# Mutating a minibinder against an ArsR/SmtB family transcription factor

The target is a metalloregulator ArsR/SmtB family transcription factor from Spirochaetota.

Target sequence: MDFETEDECKILIIHEDRVIKARRDMPDEKLLQKAGDFFKALSDPARIKIVNALSSTEMCVCDLTAVLNMNQPAVSQHLRTLKQAGIVTFRKDGKVVYYSLHDEETKSIHEKVMRHINAEKE

Starting minibinder: GREAKAWFDRAEAVLSKLADAADAGEDTEELLAQIQALAEEAKQIEFTDDEQAYVDLIQDYAEDPEELEEMSGNLWNDVSSYIKATQ

A model of the two together, with the target as the first chain:
Amino acid sequence: MDFETEDECKILIIHEDRVIKARRDMPDEKLLQKAGDFFKALSDPARIKIVNALSSTEMCVCDLTAVLNMNQPAVSQHLRTLKQAGIVTFRKDGKVVYYSLHDEETKSIHEKVMRHINAEKE
Amino acid sequence: GREAKAWFDRAEAVLSKLADAADAGEDTEELLAQIQALAEEAKQIEFTDDEQAYVDLIQDYAEDPEELEEMSGNLWNDVSSYIKATQ
Repeated sequence: MDFETEDECKILIIHEDRVIKARRDMPDEKLLQKAGDFFKALSDPARIKIVNALSSTEMCVCDLTAVLNMNQPAVSQHLRTLKQAGIVTFRKDGKVVYYSLHDEETKSIHEKVMRHINAEKE
Repeated sequence: GREAKAWFDRAEAVLSKLADAADAGEDTEELLAQIQALAEEAKQIEFTDDEQAYVDLIQDYAEDPEELEEMSGNLWNDVSSYIKATQ
């Protein structure tokens, strides 16, 4: 009978030592959420183009619209998303805002992702 | 039309002042309130699709005064560039 049958329980095997270690090593929920937000911000080809352009030099919104052939409000909204995710930062020179990648670690992550994807092409 | 153009001119002027005040470390509360009022006024104005993209951007920033203040120079640049391109 029933869900208490030994045969069904035996088919569903859990490796307890692996589960215990995975739970113990699991980051807290806030860190997992921040990591998810970071990847979500990079999940758009337009934002990947922006990150790629900024990997060499800082640029203002006008520079980025020229490089990417996008309308300016769309670029500004993408930059806002990237900024909120901590991927880009900015400096002001008067009223002009220049964007750059937040740090060398962000640049390294982008480069590693691009190398990884390109290597899969053969 | 004429009403949309006036709105853009006012938004540009207030954003310029807000960016200058924020850079100087001056009190920005009145200028932030003026941008929020402009964002509300925009709901009663007819804009072209191109104009609406800038309006939407400003309205989104108006929801977060700290971010609006921080990014006021970027918003000024967006609006100013549009005005120059359409004159």

Every structure and binding effect described here was computed, not measured.

## 1. E69M

Binder Glu69, on helix 4, had no steady contact with the target. The interaction made by the E69M mutant was predicted to be about as strong as that of the starting design, which served as the reference. Methionine only grazed target Lys92, and binder Met71 lost its contact with target Lys83.

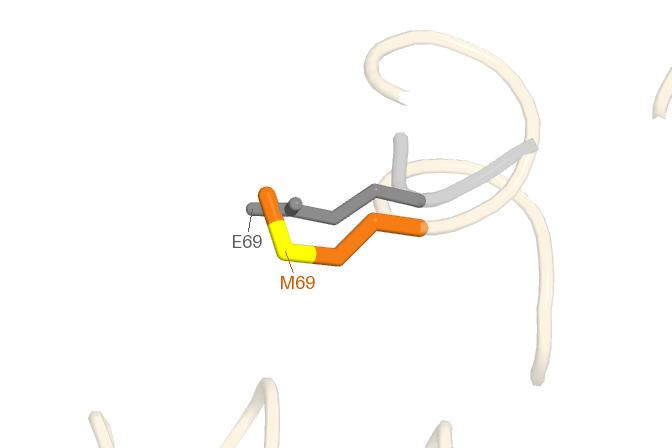
E69M, with no target residue near enough to draw; close-ups show the old side chain in gray, the new in orange and target residues in blue. The close-ups each come from a single predicted structure, whose polar contacts are dashed; only those that persist from model to model count as bonds in the text.

## 2. D78E

Binder Asp78, also on helix 4, lay against target Gln72 and hydrogen-bonded to it and to Ser76. In silico, lengthening it to glutamate left affinity essentially unchanged. Glu78 still touched Gln72 and bonded to Ser76, so the missing hydrogen bond to Gln72 seemed dispensable.

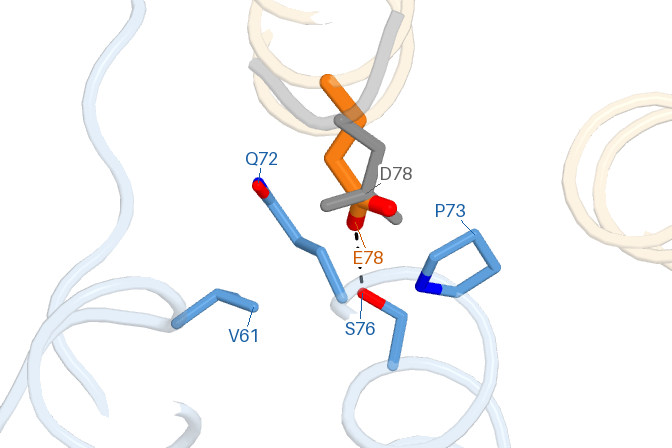
D78E with target Val61, Gln72, Pro73 and Ser76.

## 3. W76M

Binder Trp76, on helix 4, rested against Lys95 in a target loop. Predicted binding strength for W76M seemed level with the reference. Methionine made no lasting target contact, which suggested that the aromatic ring's contact with the lysine had contributed little.

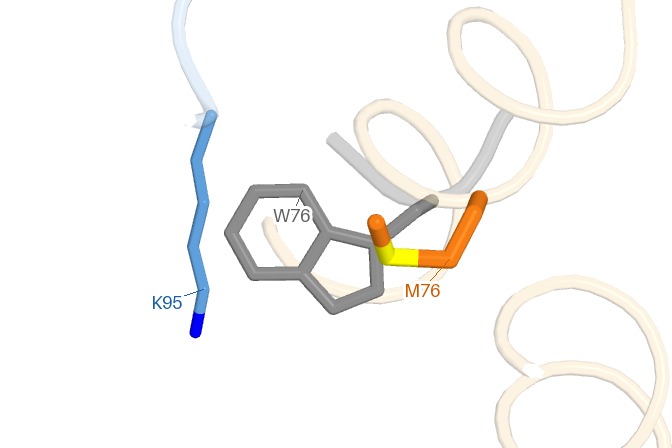
W76M beside target Lys95.

## 4. D78L

Leucine, which is similar in shape but nonpolar, replaced binder Asp78 and its hydrogen bonds to target Gln72 and Ser76. The modelled interaction kept the strength of the reference. Leu78 nestled against target Val61 and Gln72, perhaps making up in hydrophobic contact what it gave up in hydrogen bonding.

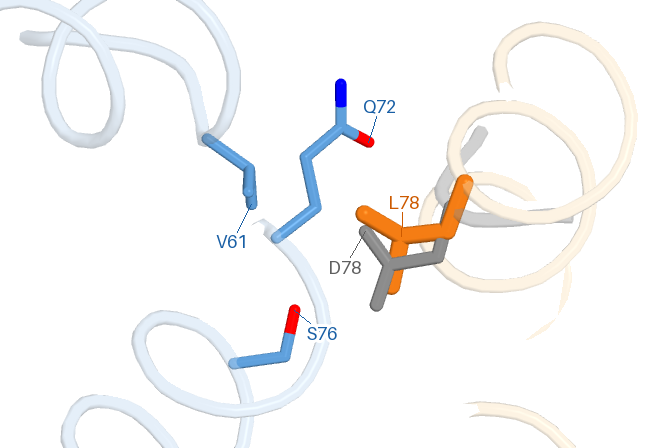
D78L among target Val61, Gln72 and Ser76.

## 5. E69Q

This mutation removed the charge from binder Glu69, which had no stable target partner. In silico, E69Q made no real difference to affinity. Glutamine did not engage the target either, so charge appeared unimportant here.

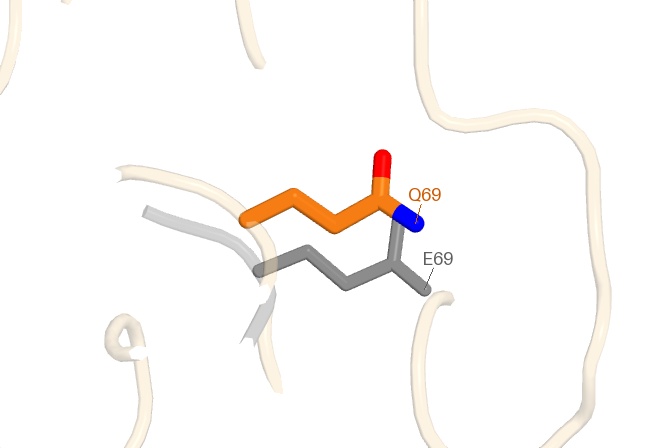
E69Q, with no target residue close enough to show.

## 6. D78K

Lysine reversed the charge of binder Asp78, the hydrogen-bond partner of target Gln72 and Ser76. Computed binding strength was far lower than for the reference. The mutant could not be placed reliably on the target. Since glutamate and leucine had been tolerated, the likely trouble was lysine's length or its positive charge, brought to a target face already rich in basic residues.

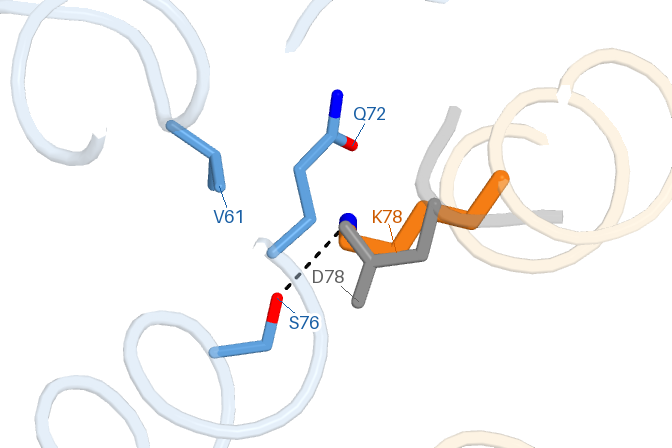
D78K with target Val61, Gln72 and Ser76.

## 7. Y54R

Binder Tyr54, on helix 3, leaned on target Pro73. The Y54R mutant was expected to bind about as strongly as the reference. Arginine kept the proline contact, so an aromatic ring seemed unnecessary. Elsewhere, binder Ala19 reached target Lys95, while hydrogen bonds disappeared from binder Glu67 to target Gln84 and from binder Asp78 to target Gln72 and Ser76.

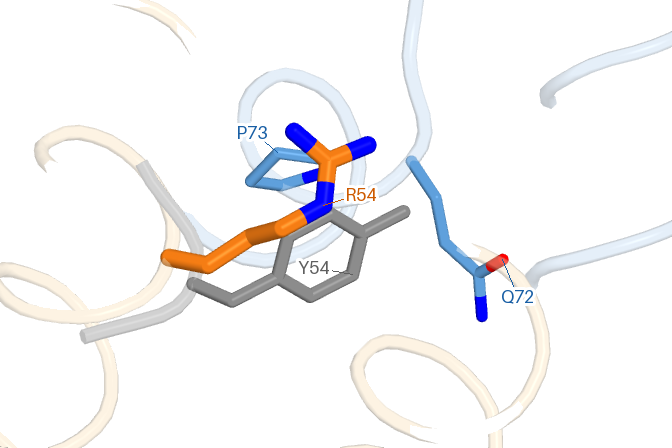
Y54R near target Gln72 and Pro73.

## 8. A53I

Binder Ala53, on helix 3, set its methyl group against target Pro73. In silico, swapping it for isoleucine lowered affinity sharply. No trustworthy arrangement of the complex emerged. Isoleucine branches right next to the backbone, and that bulk may have left too little room for the rigid proline ring.

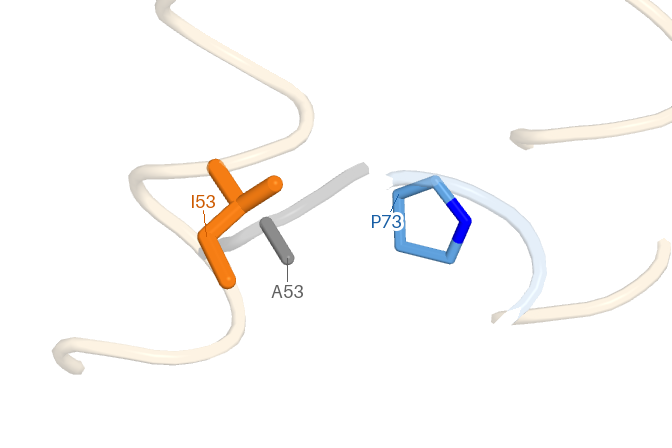
A53I facing target Pro73.

## 9. E69Y

A large aromatic side chain replaced binder Glu69, which had no persistent target contact. Modelled binding strength for E69Y was on a par with the reference. Tyrosine found no partner either. With methionine and glutamine equally neutral, this position appeared to lie outside the working interface.

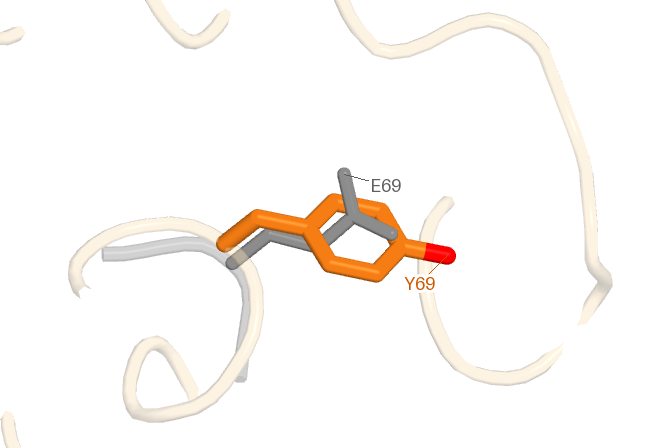
E69Y, with no target residue within drawing range.

## 10. D78N

Asparagine put a neutral amide in place of the carboxylate of binder Asp78, which hydrogen-bonded to target Gln72 and Ser76. The interaction was predicted to gain strength, and D78N became the new reference.

Asn78 stayed against Gln72 but hydrogen-bonded only to Ser76, and binder Ala19, on helix 1, now touched target Lys95. These contacts did not explain the gain, since Glu78 had made the same local ones and the Ala19 contact had also appeared with Y54R. Possibly the site preferred a side chain that was at once short, polar and uncharged.

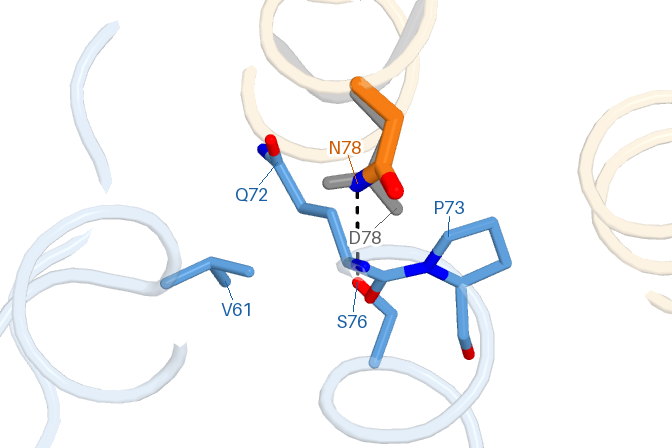
D78N with target Val61, Gln72, Pro73 and Ser76.

## 11. E67A

In the new reference, binder Glu67 on helix 4 lay along target Arg80, formed salt bridges with Arg80 and Lys83, and hydrogen-bonded to Gln84. In silico, trimming it to alanine greatly reduced affinity. Ala67 scarcely reached Arg80. Binder Asp64 picked up a salt bridge with that arginine, but apparently could not replace a carboxylate positioned to serve the whole cluster.

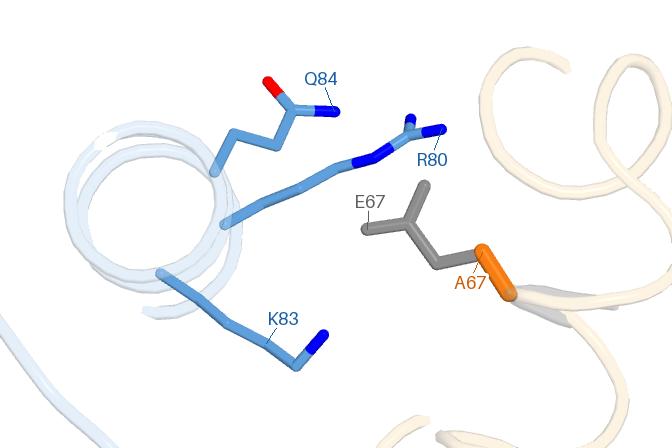
E67A opposite target Arg80, Lys83 and Gln84.

## 12. E70H

Binder Glu70, on helix 4, formed a salt bridge with target Lys83, lay against Phe90 and made a backbone hydrogen bond with Lys92. Predicted binding strength for E70H fell far below the reference. Histidine merely brushed Phe90 and Lys92, and binder Asn74 lost its hydrogen bond to target Tyr99. The stiffer, mostly uncharged ring probably could not match glutamate's fit between the target's helix and strands.

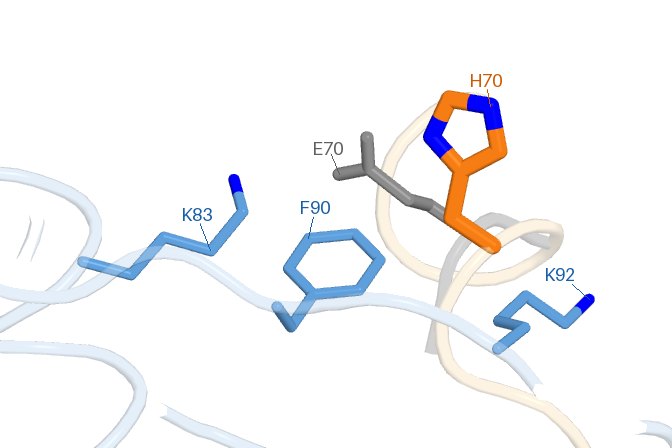
E70H with target Lys83, Phe90 and Lys92.

## 13. N77H

Binder Asn77, on helix 4, hydrogen-bonded to target Gln72 in the reference. The interaction made by the N77H mutant lost strength in the prediction. Histidine made only glancing contact with target Cys62 and Gln72. Although its ring can form hydrogen bonds, it presumably could not present a donor or acceptor where the smaller amide had.

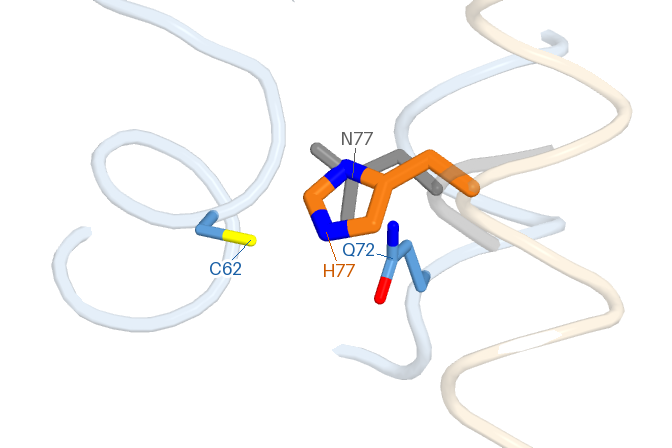
N77H near target Cys62 and Gln72.

## 14. L57F

Binder Leu57, on helix 3, fitted against target Pro73, Ser76 and Gln77. In silico, phenylalanine here weakened affinity severely. Phe57 kept Pro73 and Ser76 but no longer met Gln77. Hydrogen bonds were also lost from binder Asp60 to target Gln77 and from binder Asn74 to target Tyr99. The larger ring may have shifted the surfaces enough to disturb both binder helices.

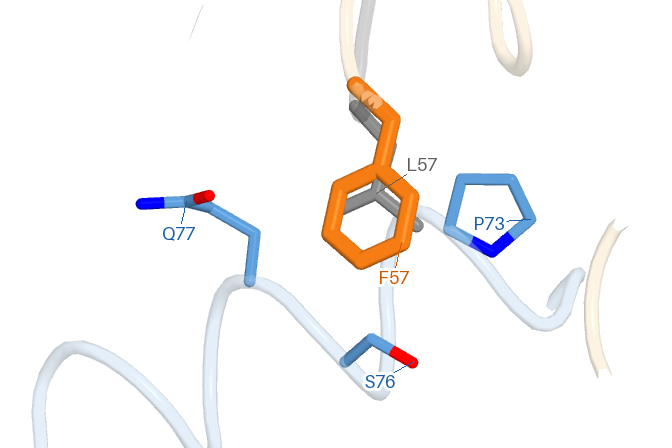
L57F against target Pro73, Ser76 and Gln77.

## 15. A53D

Aspartate placed a negative charge where binder Ala53 touched target Pro73. Computed binding strength for A53D seemed level with the reference. Asp53 kept the proline contact and added a hydrogen bond to target Asn71. That bond may only have repaid the cost of drawing a charged group away from water.

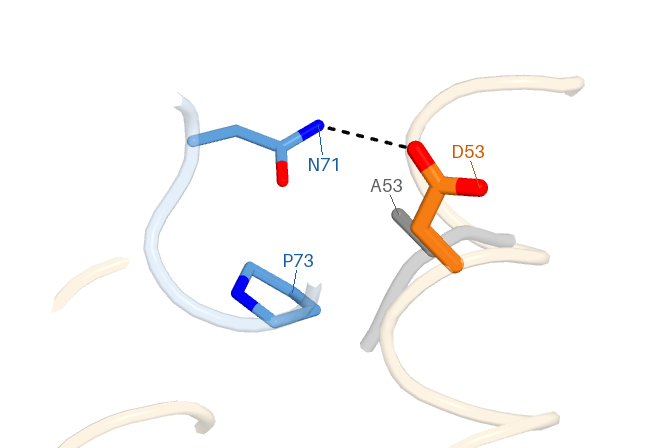
A53D with target Asn71 and Pro73.

## 16. A53N

Asparagine, a neutral polar residue, replaced binder Ala53 beside target Pro73. The modelled interaction was about as strong as the reference's. Asn53 touched Pro73 without bonding to target Asn71. Alanine, aspartate and asparagine all lack isoleucine's branch next to the backbone, which suggested that shape mattered more here than charge.

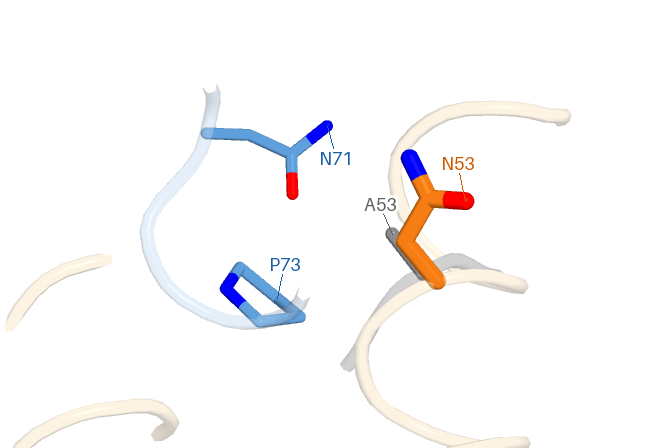
A53N beside target Asn71 and Pro73.

## 17. E67K

Lysine reversed the charge of binder Glu67, the partner of target Arg80, Lys83 and Gln84. In silico, E67K cut affinity drastically. The mutant's position on the target was too uncertain for contacts to be read. Lysine would forfeit the salt bridges, as alanine had, and would probably also be repelled by the basic residues facing it.

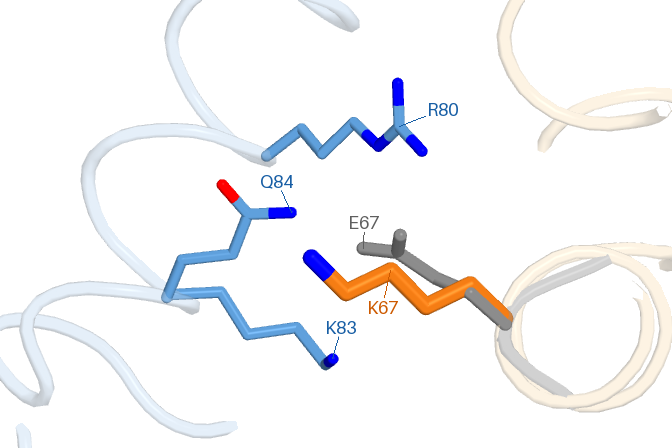
E67K laid onto the reference's pose, with target Arg80, Lys83 and Gln84.

## 18. N74E

Binder Asn74, on helix 4, touched target Val97 and hydrogen-bonded to Tyr99. Predicted binding strength for N74E was higher than for the reference, and the mutation was kept alongside D78N.

Glu74 lay against target Val61 and Tyr99 and hydrogen-bonded to both Ser76 and Tyr99, while binder Met71 took up the contact with target Val97. The longer side chain probably helped by letting its carboxylate bridge the hydroxyl groups of a target helix and a target strand.

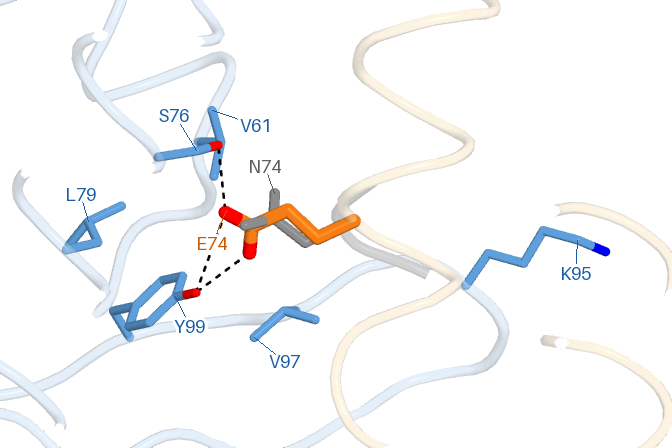
N74E among target Val61, Ser76, Leu79, Lys95, Val97 and Tyr99.

## The final design

The best design carried N74E+D78N. It was predicted to bind far more strongly than the starting minibinder, with a confidently modelled interface.

Final sequence: GREAKAWFDRAEAVLSKLADAADAGEDTEELLAQIQALAEEAKQIEFTDDEQAYVDLIQDYAEDPEELEEMSGELWNNVSSYIKATQ

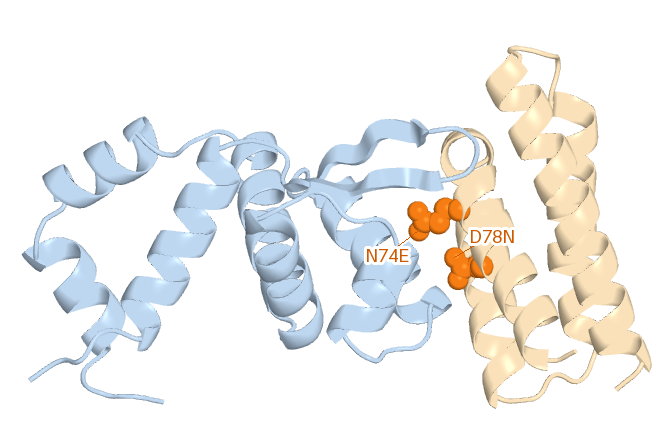
The final complex, with the target in pale blue, the binder in pale orange and the side chains that differ from the start as orange spheres.

## What this target wants from a binder

The predictions favored an interface carried by binder helices 3 and 4, with acidic side chains at specific places. Glu67 paired with target Arg80 and Lys83, Glu70 fitted against target Phe90 and Lys92, and Glu74 linked target Ser76 to Tyr99. Negative charge was not preferred everywhere, however. Near target Gln72, asparagine did better than aspartate or glutamate at binder position 78, and better than histidine at 77.

Around target Pro73, the models favored modest size: leucine at binder position 57, and alanine, aspartate or asparagine at 53. Binder Asp20, Asp60, Tyr61 and Met71 also contacted the target in the final model, but were never mutated, so their importance remained untested. Binder positions 54, 69 and 76 tolerated the replacements tried.

The changes the predictions disfavored were lysine at binder positions 67 or 78, alanine at 67, histidine at 70 or 77, and extra bulk from isoleucine at 53 or phenylalanine at 57.